User: I have a target and a starting nanobody to discuss.
Target, a putative FAD-linked oxidoreductase from Bacteria, possibly one domain of it: MQDRSLVSSLQTAVGRENVLTKKEDLICYSYDPTPNHHLPEAVVIPGNSDEVTQVMRLAYAAGVPVTPRGAGTNISGSSIPVQGGLVLAMHRFDRIIEIDTANLCAVVEAGVITAEFQSRVEALGLFYPPDPQALNMSTLGGNVATNAGGPRGFKYGVTRDYVLGFKMVLPDGRILTVGGKTVKNVTGYDLTKLFVGSEGTLGVFTELTLRLIPLPESKRTMLAVFDDILAAARSVSAVIAAKIIPTTLEYMDQEAMRLIESENA
Starting nanobody (VHH), 119 residues: QVKLEESGGGLVQAGRSLRLSCAASEHLSSLLVMGWFRQAPGKERESVAVIAMSNGGTSYADSVKGRFTISRDNAKKTLYLQMNSLKPEDTAVYYCAALSDGYTEFDSWGQGTQVTVSS

In silico complex, binder last:
Amino acid sequence: MQDRSLVSSLQTAVGRENVLTKKEDLICYSYDPTPNHHLPEAVVIPGNSDEVTQVMRLAYAAGVPVTPRGAGTNISGSSIPVQGGLVLAMHRFDRIIEIDTANLCAVVEAGVITAEFQSRVEALGLFYPPDPQALNMSTLGGNVATNAGGPRGFKYGVTRDYVLGFKMVLPDGRILTVGGKTVKNVTGYDLTKLFVGSEGTLGVFTELTLRLIPLPESKRTMLAVFDDILAAARSVSAVIAAKIIPTTLEYMDQEAMRLIESENA
Amino acid sequence: QVKLEESGGGLVQAGRSLRLSCAASEHLSSLLVMGWFRQAPGKERESVAVIAMSNGGTSYADSVKGRFTISRDNAKKTLYLQMNSLKPEDTAVYYCAALSDGYTEFDSWGQGTQVTVSS
């Protein structure tokens, strides 16, 4: 079977304009700056779950690996695509399907940019606490696949704590739905916790149901300066013992502070 | 509906290893996902590890990452859980489970096998 047969089938599934094979287009979807990373054979840009299913079935039948991508950021170095595979770019999965303020949850497509989702729910008085390091470019699906944390993880937890459910297309094209919008007690098994952080090994997330909390009315920031690292470490224990739970807790030594001051001058 | 039967449980000293097996009544490739779950006395059942049948992709609970390995043998219709560096906290009844269609719950469960880790 020639590669052109697979490309033609992919074009039938998602439309010609959504299958990229030219080198200049493939480079735009290369997300690792190292010189030894290989270009994919094609980039496929599905618009809905049925198209993802068809792409996965075609790739599975052809024995071609598929690597899902959010909006341009490589979330994990351990998920680097193998040479000659397909990249499944999920950026057309960009709808916020529902923000349910009564039930404190949202249903979103996996390609939604995390920062944009956070801004949207904050405008409604709600809050999605997970704040991964690559916030501006990360997608909700990518954050779920890696169980992304960040500075807020200390108080609010990590991405896994906010996933109520998802839809996933498995590598052979079969669809898996886990959890959902309705509050279902975990009847002795919490399947979402194992799929969150799977880094693409189990399949491709297409839709997520995420927990929201009320937006905090205020925040307070404190800078505490200590003469030595042992005093700083003891202060963390003392804060926790006093039952003061900060949203974030950061440490900067004297060298880091001098560098920050020099750049701001 | 697939029938599942666990074996390989028992009493083991902390730091040692144990391998659980789960024999299935049908080919594993016909299933979507299989997994291991455990329930300690007085606690809720929790997920331990899952494997996607189509590509063998795996995911683990944080408490067992690096110590436990889920695997399968399609020819023997058997799912395995290799449990290394066992801790007393790993003491539980271990269940094998399978998901045969795309809905939200595992639809087949084994009877469970007891694992007891002594200090």
């Amino acid at each position: 079977m020639q590669d052109r047969s697979l490309v033609s089938s992919l074009q039938t599934a998602v439309g010609r304009e959504n299958v990229l094979t030219k080198k200049e287009d493939l480079i735009c979807y290369s997300y690792d700056p190292t010189p030894n990373h290989h270009l994919p054979e094609a980039v496929v840009i599905p618009g809905n779950s049925d198209e993802v299913t068809q792409v996965m079935r075609l790739a599975y039948a052809a024995g071609v690996p598929v690597t899902p991508r959010g909006a341009g950021t490589n979330i994990s170095g351990s998920s680097i695509p193998v040479q000659g595979g397909l990249v499944l770019a999920m950026h057309r999965f960009d709808r916020i399907i529902e923000i349910d303020t009564a039930n404190l949850c949202a249903v979103v497509e996996a390609g939604v940019i995390t920062a944009e989702f956070q801004s949207r729910v904050e405008a409604l008085g709600l809050f999605y606490p997970p704040d991964p390091q690559a916030l501006n470019m990360s997608t909700l699906g990518g954050n779920v696949a890696t169980n992304a944390g960040g500075p807020r993880g200390f108080k609010y937890g990590v991405t896994r704590d906010y996933v109520l459910g998802f839809k996933m297309v498995l590598p052979d094209g079969r669809i898996l739905t886990v959890g959902g919008k309705t509050v279902k007690n975990v009847t002795g098994y919490d399947l979402t916790k194992l799929f969150v952080g799977s880094e693409g090994t189990l399949g491709v997330f297409t839709e997520l149901t995420l927990r929201l909390i009320p937006l905090p009315e205020s925040k307070r920031t404190m800078l505490a300066v200590f003469d030595d690292i042992l005093a700083a470490a003891r202060s963390v224990s003392a804060v926790i013992a006093a039952k003061i739970i900060p949203t974030t807790l950061e440490y900067m030594d004297q060298e880091a502070m001098r560098l920050i001051e020099s750049e701001n001058a | 509906q697939v029938k599942l039967e666990e074996s390989g449980g028992g009493l083991v000293q902390a730091g040692r290893s144990l391998r659980l097996s789960c024999a299935a009544s049908e080919h594993l490739s016909s299933l979507l996902v299989m997994g291991w779950f455990r329930q300690a006395p007085g606690k809720e059942r929790e997920s331990v590890a899952v494997i996607a049948m189509s590509n063998g992709g795996t995911s683990y609970a944080d408490s067992v990452k690096g110590r436990f390995t889920i695997s399968r043998d399609n020819a023997k219709k058997t799912l395995y859980l290799q449990m290394n560096s066992l801790k007393p906290e790993d003491t539980a009844v271990y269940y094998c489970a399978a998901l045969s269609d795309g809905y939200t719950e595992f639809d087949s469960w084994g009877q469970g096998t007891q694992v007891t880790v002594s200090s």
Where does the nanobody sit?

Reply: Its modelled site joins strand residues L170 and R174 to V178, helix residues L191, L194 and F195, and nearby loops including P171, D172, D190 and T201. The surface is largely greasy, with a few charges such as R174. Both chains are numbered sequentially, not by an antibody scheme. Everything here is computed, structures and binding effects alike; none of it was measured in a laboratory.

User: What does the nanobody use to hold on?

Reply: In CDR1, the backbone of L31 hydrogen-bonds to target R174, L32 lies against L170 and R174, and V33 meets F195. In CDR2, V50 touches L194, S54 reaches Y60 and D172, and N55, T58 and S59 hydrogen-bond around T201 and L194. In CDR3, L99 rests on L176 and F106 on L191. Framework residue S47 contacts D190 and L194, while D62 forms a salt bridge with R160. This design is the first incumbent.

User: Trial 1 makes two CDR1 mutations, L to F at position 31 and L to Y at position 32. What happens?

Reply: L31 offers R174 only a backbone hydrogen bond, while L32 covers L170 and R174 with its side chain. The pair is predicted to be neutral, so the incumbent stays. F31 keeps the backbone bond, and Y32 holds the old contacts and adds L176. The side-chain bond from S47 to D190, the D62 salt bridge and a backbone bond from G102 to T177 disappear. Perhaps the wider aromatic contact offsets those losses.

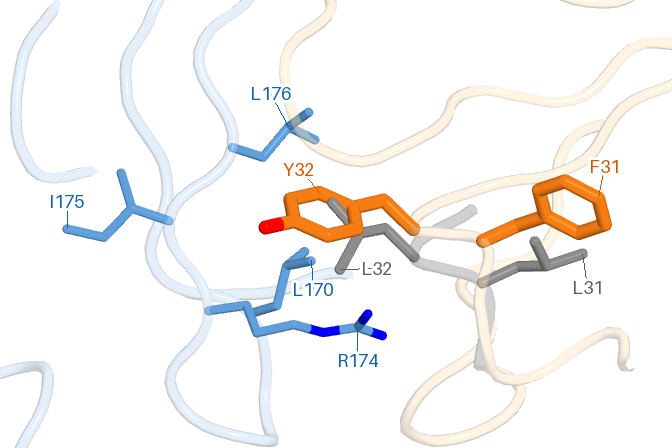
Trial 1, L31F and L32Y, beside target residues L170, R174, I175 and L176; old side chains are gray, new ones orange and target residues blue. Here and below, any dashes link polar atoms that lie close in one sampled model; the discussion ignores those that don't recur across predictions.

User: Trial 2 puts K in place of L at position 31 and M in place of G at position 57. How does that fare?

Reply: L31 has its backbone bond to R174, and G57, in CDR2, makes only slight contact with T201 and L202. Together the mutations are predicted to be tolerated, with no real change, and the incumbent is kept. K31 retains the backbone bond, M57 now rests on T201 and L202, and L32 and V33 both reach L176. The D62 salt bridge and the G102 bond are lost. The added greasy contact may be balanced by those losses, or by placing a positive charge near R174.

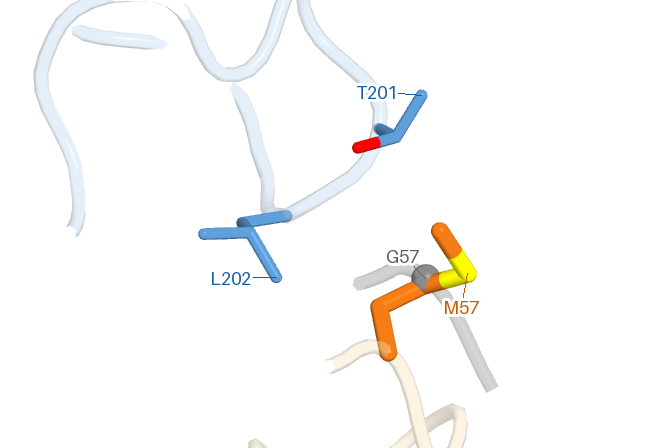
Trial 2, G57M, beside target residues T201 and L202.

User: Trial 3 is S to N at position 59. What does that do?

Reply: S59, at the end of CDR2, uses its side chain to hydrogen-bond to the backbone of L194. The swap is predicted to be neutral and is not carried forward. N59 preserves that bond and also lies against L194. Both residues are small and polar, which probably explains why so little changes.

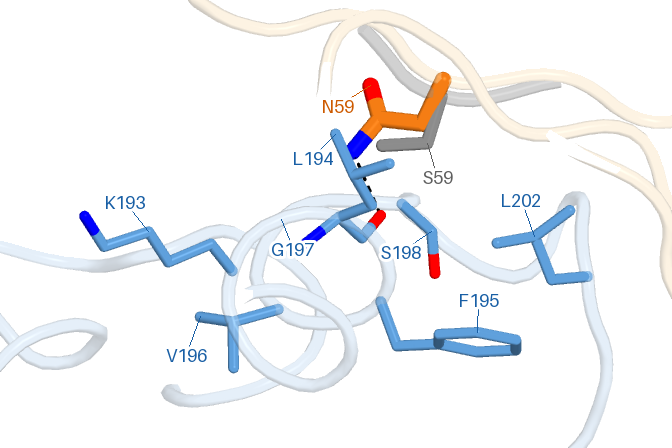
Trial 3, S59N, with L194, F195 and L202 among the target residues drawn.

User: Trial 4 changes N to S at position 55. And here?

Reply: N55 rests on P171 and hydrogen-bonds through its side chain to the backbone of T201. This mutation, too, is predicted to be tolerated, leaving the incumbent in place. S55 makes both of the same contacts, and S47 gains a backbone bond to D190. A short polar side chain seems to be enough here.

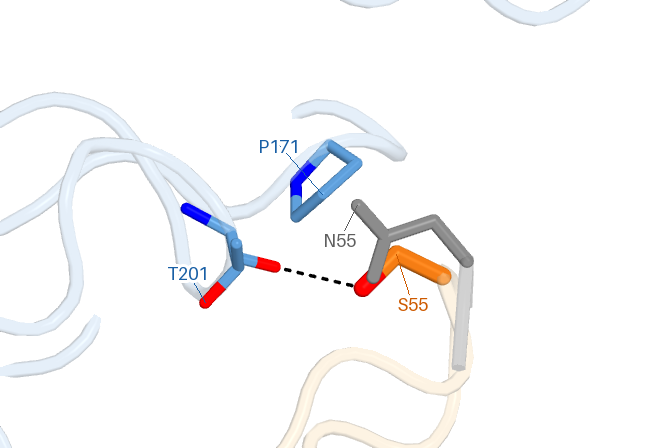
Trial 4, N55S, beside target residues P171 and T201.

User: Trial 5 pairs L to W at position 32 with L to replace G at position 57. What is the result?

Reply: L32 covers L170 and R174; G57 only grazes T201 and L202. The combination is predicted to be strongly deleterious and is dropped. The model cannot place this nanobody reliably, so there are no new contacts to interpret. Both side chains grow, and bulk may be the problem, but the trial cannot say which one matters.

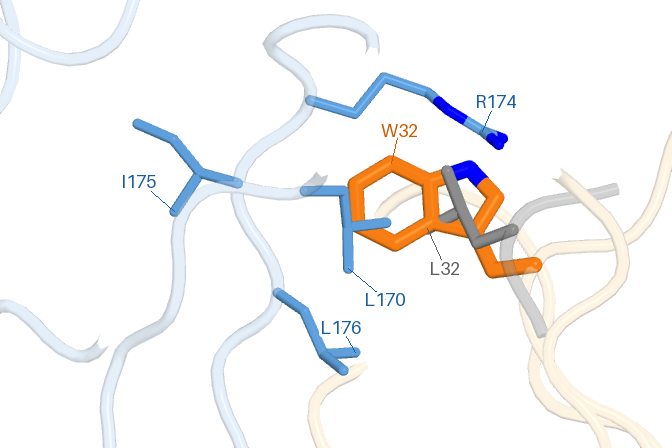
Trial 5, L32W, beside target residues L170, R174, I175 and L176.

User: Trial 6 turns T into V at position 58. What changes?

Reply: T58 hydrogen-bonds to T201 through its backbone. The mutation is predicted to be neutral, and the incumbent stands. V58 makes the same bond. Since the backbone supplies it, exchanging one side chain for another of similar size plausibly matters little.

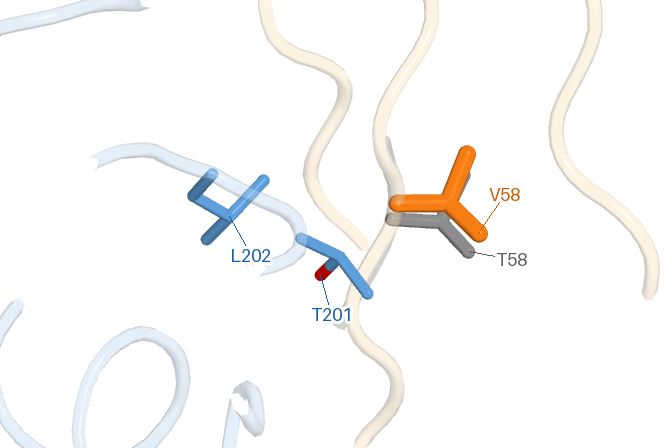
Trial 6, T58V, beside target residues T201 and L202.

User: Trial 7 places Y at both position 52, replacing A, and position 57, replacing G. How does it come out?

Reply: Both old residues are tiny: A52 lightly touches L202, and G57 does the same to T201 and L202. The pair is predicted to be severely damaging, so neither mutation is kept. Again the model gives no dependable placement. Two large aromatic rings may crowd this part of CDR2, though their effects cannot be separated.

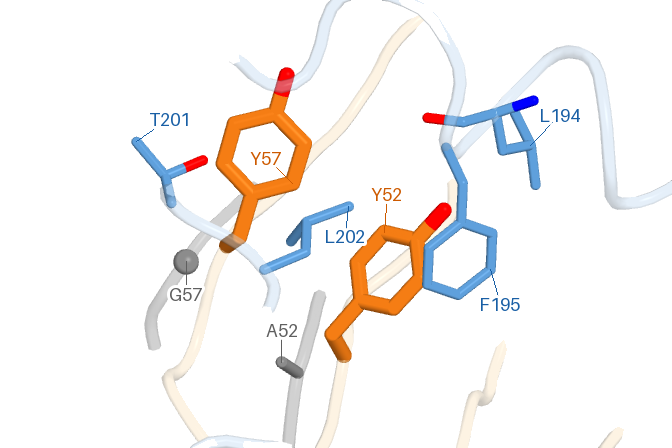
Trial 7, A52Y and G57Y, beside target residues L194, F195, T201 and L202.

User: Trial 8 is L to I at position 31. What does the prediction say?

Reply: L31 contributes its backbone bond to R174 and no steady side-chain contact. The mutation is predicted to be strongly beneficial, and the design carrying I31 becomes the new incumbent. Yet I31 makes the same backbone bond, while the side-chain bonds from S47 to D190 and from N55 to T201 vanish, as does the D62 salt bridge. The contacts do not explain the gain; the change in side-chain shape may act indirectly.

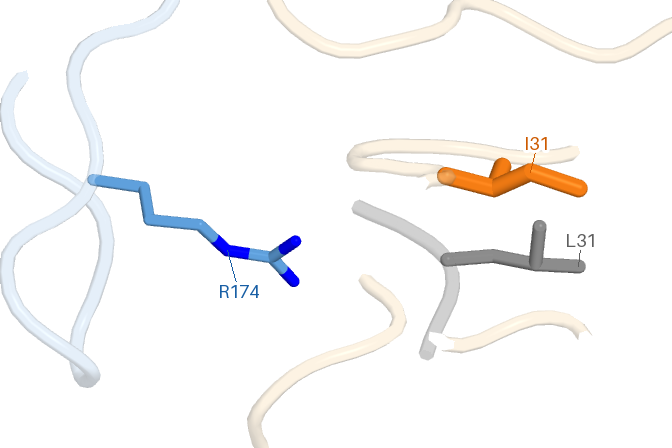
Trial 8, L31I, beside target residue R174.

User: Trial 9 starts from that design, with I to F at position 31 and M to T at position 53. Does it move things?

Reply: I31 holds R174 through its backbone, and M53, in CDR2, has no lasting contact with the target. The double mutation is predicted to be neutral against the incumbent, which remains. F31 keeps the backbone bond, T53 makes a side-chain hydrogen bond to R174, and V33 reaches L176. The new polar contact may offset some cost elsewhere, but this pair alone cannot show it.

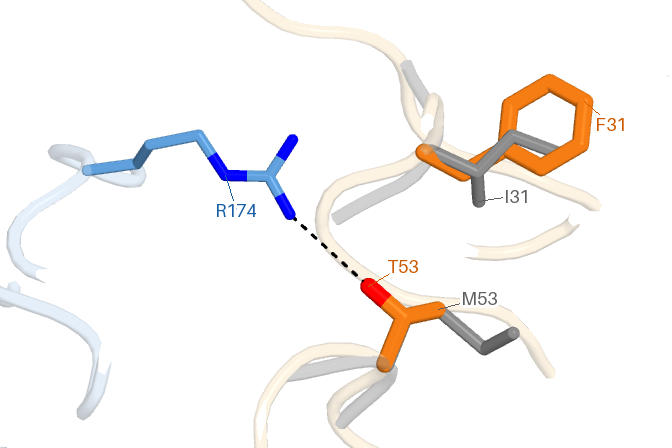
Trial 9, I31F and M53T, beside target residue R174.

User: Trial 10 moves to CDR3: Y to L at position 103 and T to I at position 104. What then?

Reply: Y103 brushes T177, and T104 rests more firmly against it. The pair is predicted to be strongly deleterious, so the incumbent is unchanged. L103 still only brushes T177, while I104 shifts to V183. S30 gains a backbone bond to R174, and S47 gains bonds to D190, yet these do not rescue the design. Losing T104's contact with T177 may contribute, but the two mutations are not separated.

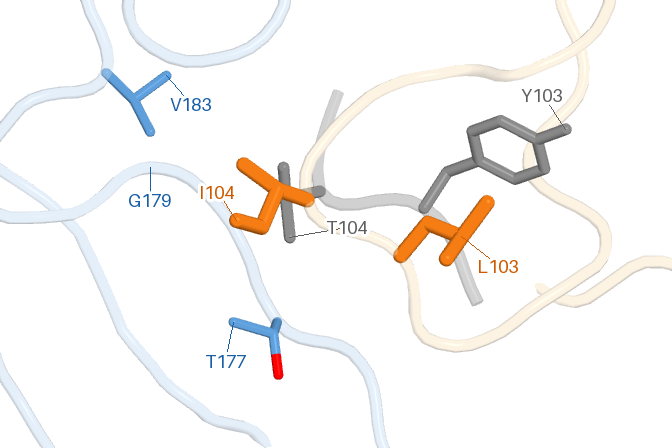
Trial 10, Y103L and T104I, beside target residues T177, G179 and V183.

User: Trial 11 combines S to A at position 29 with L to P at position 32. What follows?

Reply: S29 hydrogen-bonds to R174 through its backbone. In the incumbent, L32 spans L170, R174 and L176. This pair is predicted to be highly damaging and goes no further. A29 keeps its bond, but P32 touches only R174. The lost greasy contact with L170 and L176 is a likely reason, though the trial does not isolate it.

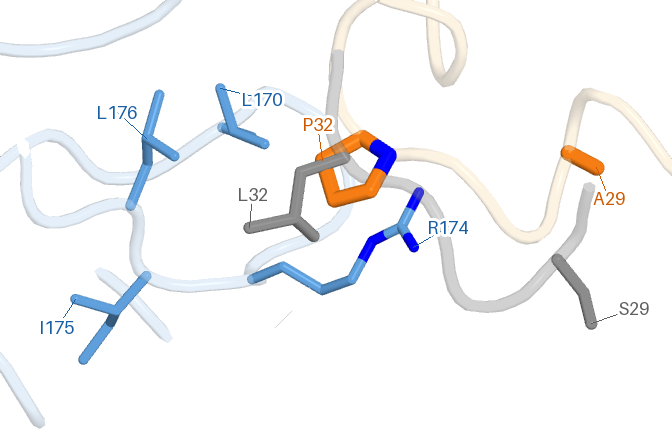
Trial 11, S29A and L32P, beside target residues L170, R174, I175 and L176.

User: Trial 12 tests position 32 alone, L to Q. What is the effect?

Reply: L32 is the same greasy side chain against L170, R174 and L176. Replacing it is predicted to be strongly deleterious, and the incumbent holds. Q32 keeps L170 and R174, loses L176 and hydrogen-bonds to the backbone of I175; S47 and N55 also gain bonds, to D190 and T201. More hydrogen bonds do not compensate, probably because a polar side chain suits this greasy patch poorly.

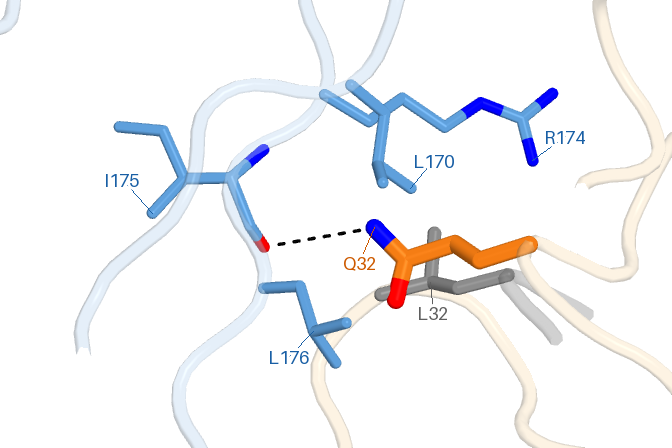
Trial 12, L32Q, beside target residues L170, R174, I175 and L176.

User: Trial 13 makes I to F at position 31 by itself. How does that compare?

Reply: I31 offers its backbone bond to R174. The single mutation is predicted to be plainly deleterious, so I31 stays. F31 retains the bond, and N55 regains its side-chain bond to T201. The contacts show no cause; the larger ring may simply fit less well.

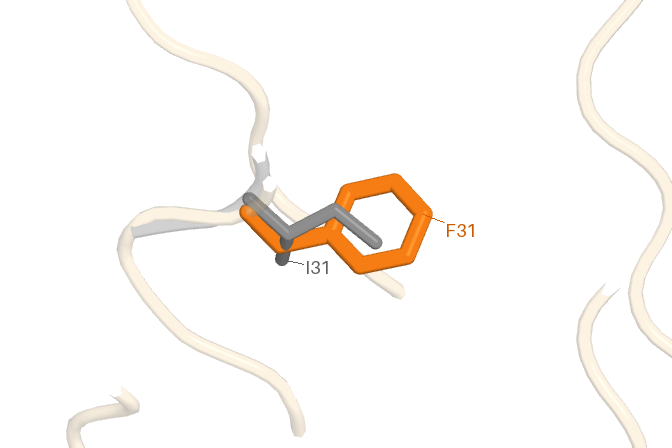
Trial 13, I31F, with no target residue close enough to be drawn.

User: Trial 14 repeats I to F at position 31 and adds D to N at position 107. What now?

Reply: I31 has the same backbone bond, and D107, in CDR3, has no steady contact with the target. The pair is predicted to be neutral, and the incumbent remains. F31 keeps its bond and N107 still touches nothing steadily, while S47 and N55 gain contacts with D190 and T201. Removing a negative charge may offset the cost of F31, but N107 was not tested alone.

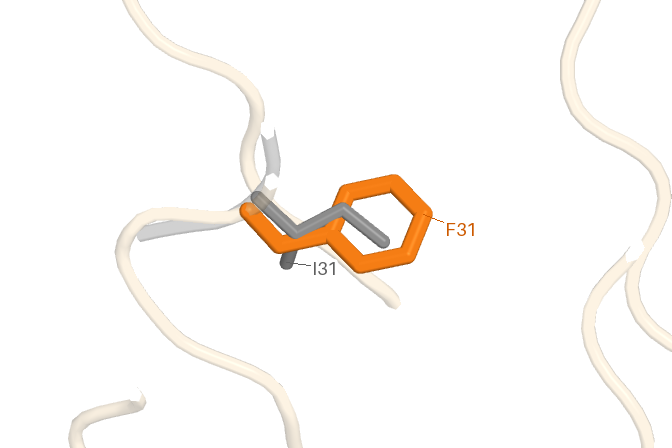
Trial 14, showing I31F, with no target residue close enough to be drawn.

User: Trial 15 is S to L at position 29. Does that matter?

Reply: S29 contributes a backbone bond to R174. The mutation is predicted to be tolerated, without improving on the incumbent. L29 makes the same bond. Its side chain gains no target contact, which fits the lack of change.

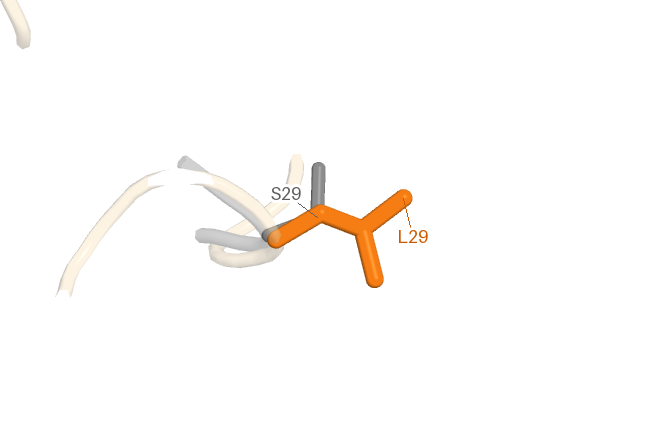
Trial 15, S29L, with no target residue close enough to be drawn.

User: Trial 16 joins A to V at position 52 with D to E at position 101. What is predicted?

Reply: A52 lightly touches L202, and D101, in CDR3, only skims R174 and I175. Together the mutations are predicted to be clearly advantageous, and the design with both becomes the incumbent. V52 now meets L170, F195 and L202, while E101 forms a salt bridge with R174. V33 reaches L176 and N55 bonds to T201, though T58 loses its backbone bond. Added greasy contact and paired charges are both plausible reasons; their shares are unknown.

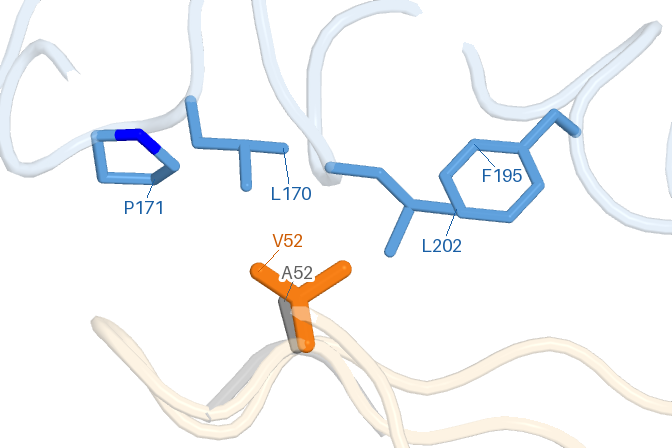
Trial 16, A52V, beside target residues L170, P171, F195 and L202.

User: Which design is best overall, then?

Reply: It is this incumbent, with L31I, A52V and D101E, predicted to be far better than the start.
Final nanobody: QVKLEESGGGLVQAGRSLRLSCAASEHLSSILVMGWFRQAPGKERESVAVIVMSNGGTSYADSVKGRFTISRDNAKKTLYLQMNSLKPEDTAVYYCAALSEGYTEFDSWGQGTQVTVSS

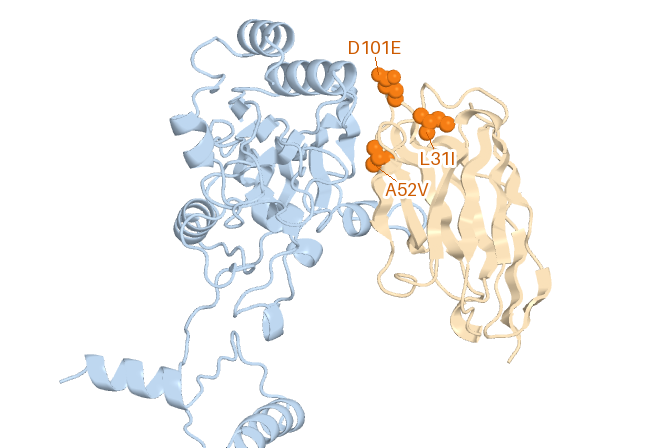
The whole final complex, with the target pale blue, the nanobody pale orange and the side chains that differ from the start shown as orange spheres.

User: What does this target want from a binder?

Reply: The predictions favor a greasy center with a few well-placed polar contacts. At position 32, L suits L170, R174 and L176. Q is strongly disfavored there, P and W appear only in failing pairs, and Y is tolerated alongside F31. Around it, V33, V50, L99 and F106 supply further greasy or aromatic contact.

Position 31 favors I, for reasons the contacts leave open. F alone is worse, although it comes out level in some pairs. At position 52, a modest V looks promising and Y risky, but both were tested only in pairs. Large residues at position 57 also deserve caution: L and Y occur in failing pairs, while M is tolerated beside K31.

For charge, E101 is a sensible partner for R174, with its credit still shared with V52. The D62 salt bridge to R160 seems dispensable, since the best design lacks it. Small polar residues suit positions 55 and 59, while positions 29 and 58 accept a greasy side chain because their bonds come from the backbone. Y103 and T104 are best left alone, at least as a pair. Above all, judge a mutation by more than its count of hydrogen bonds: Q32 gains several and is still predicted to bind much worse.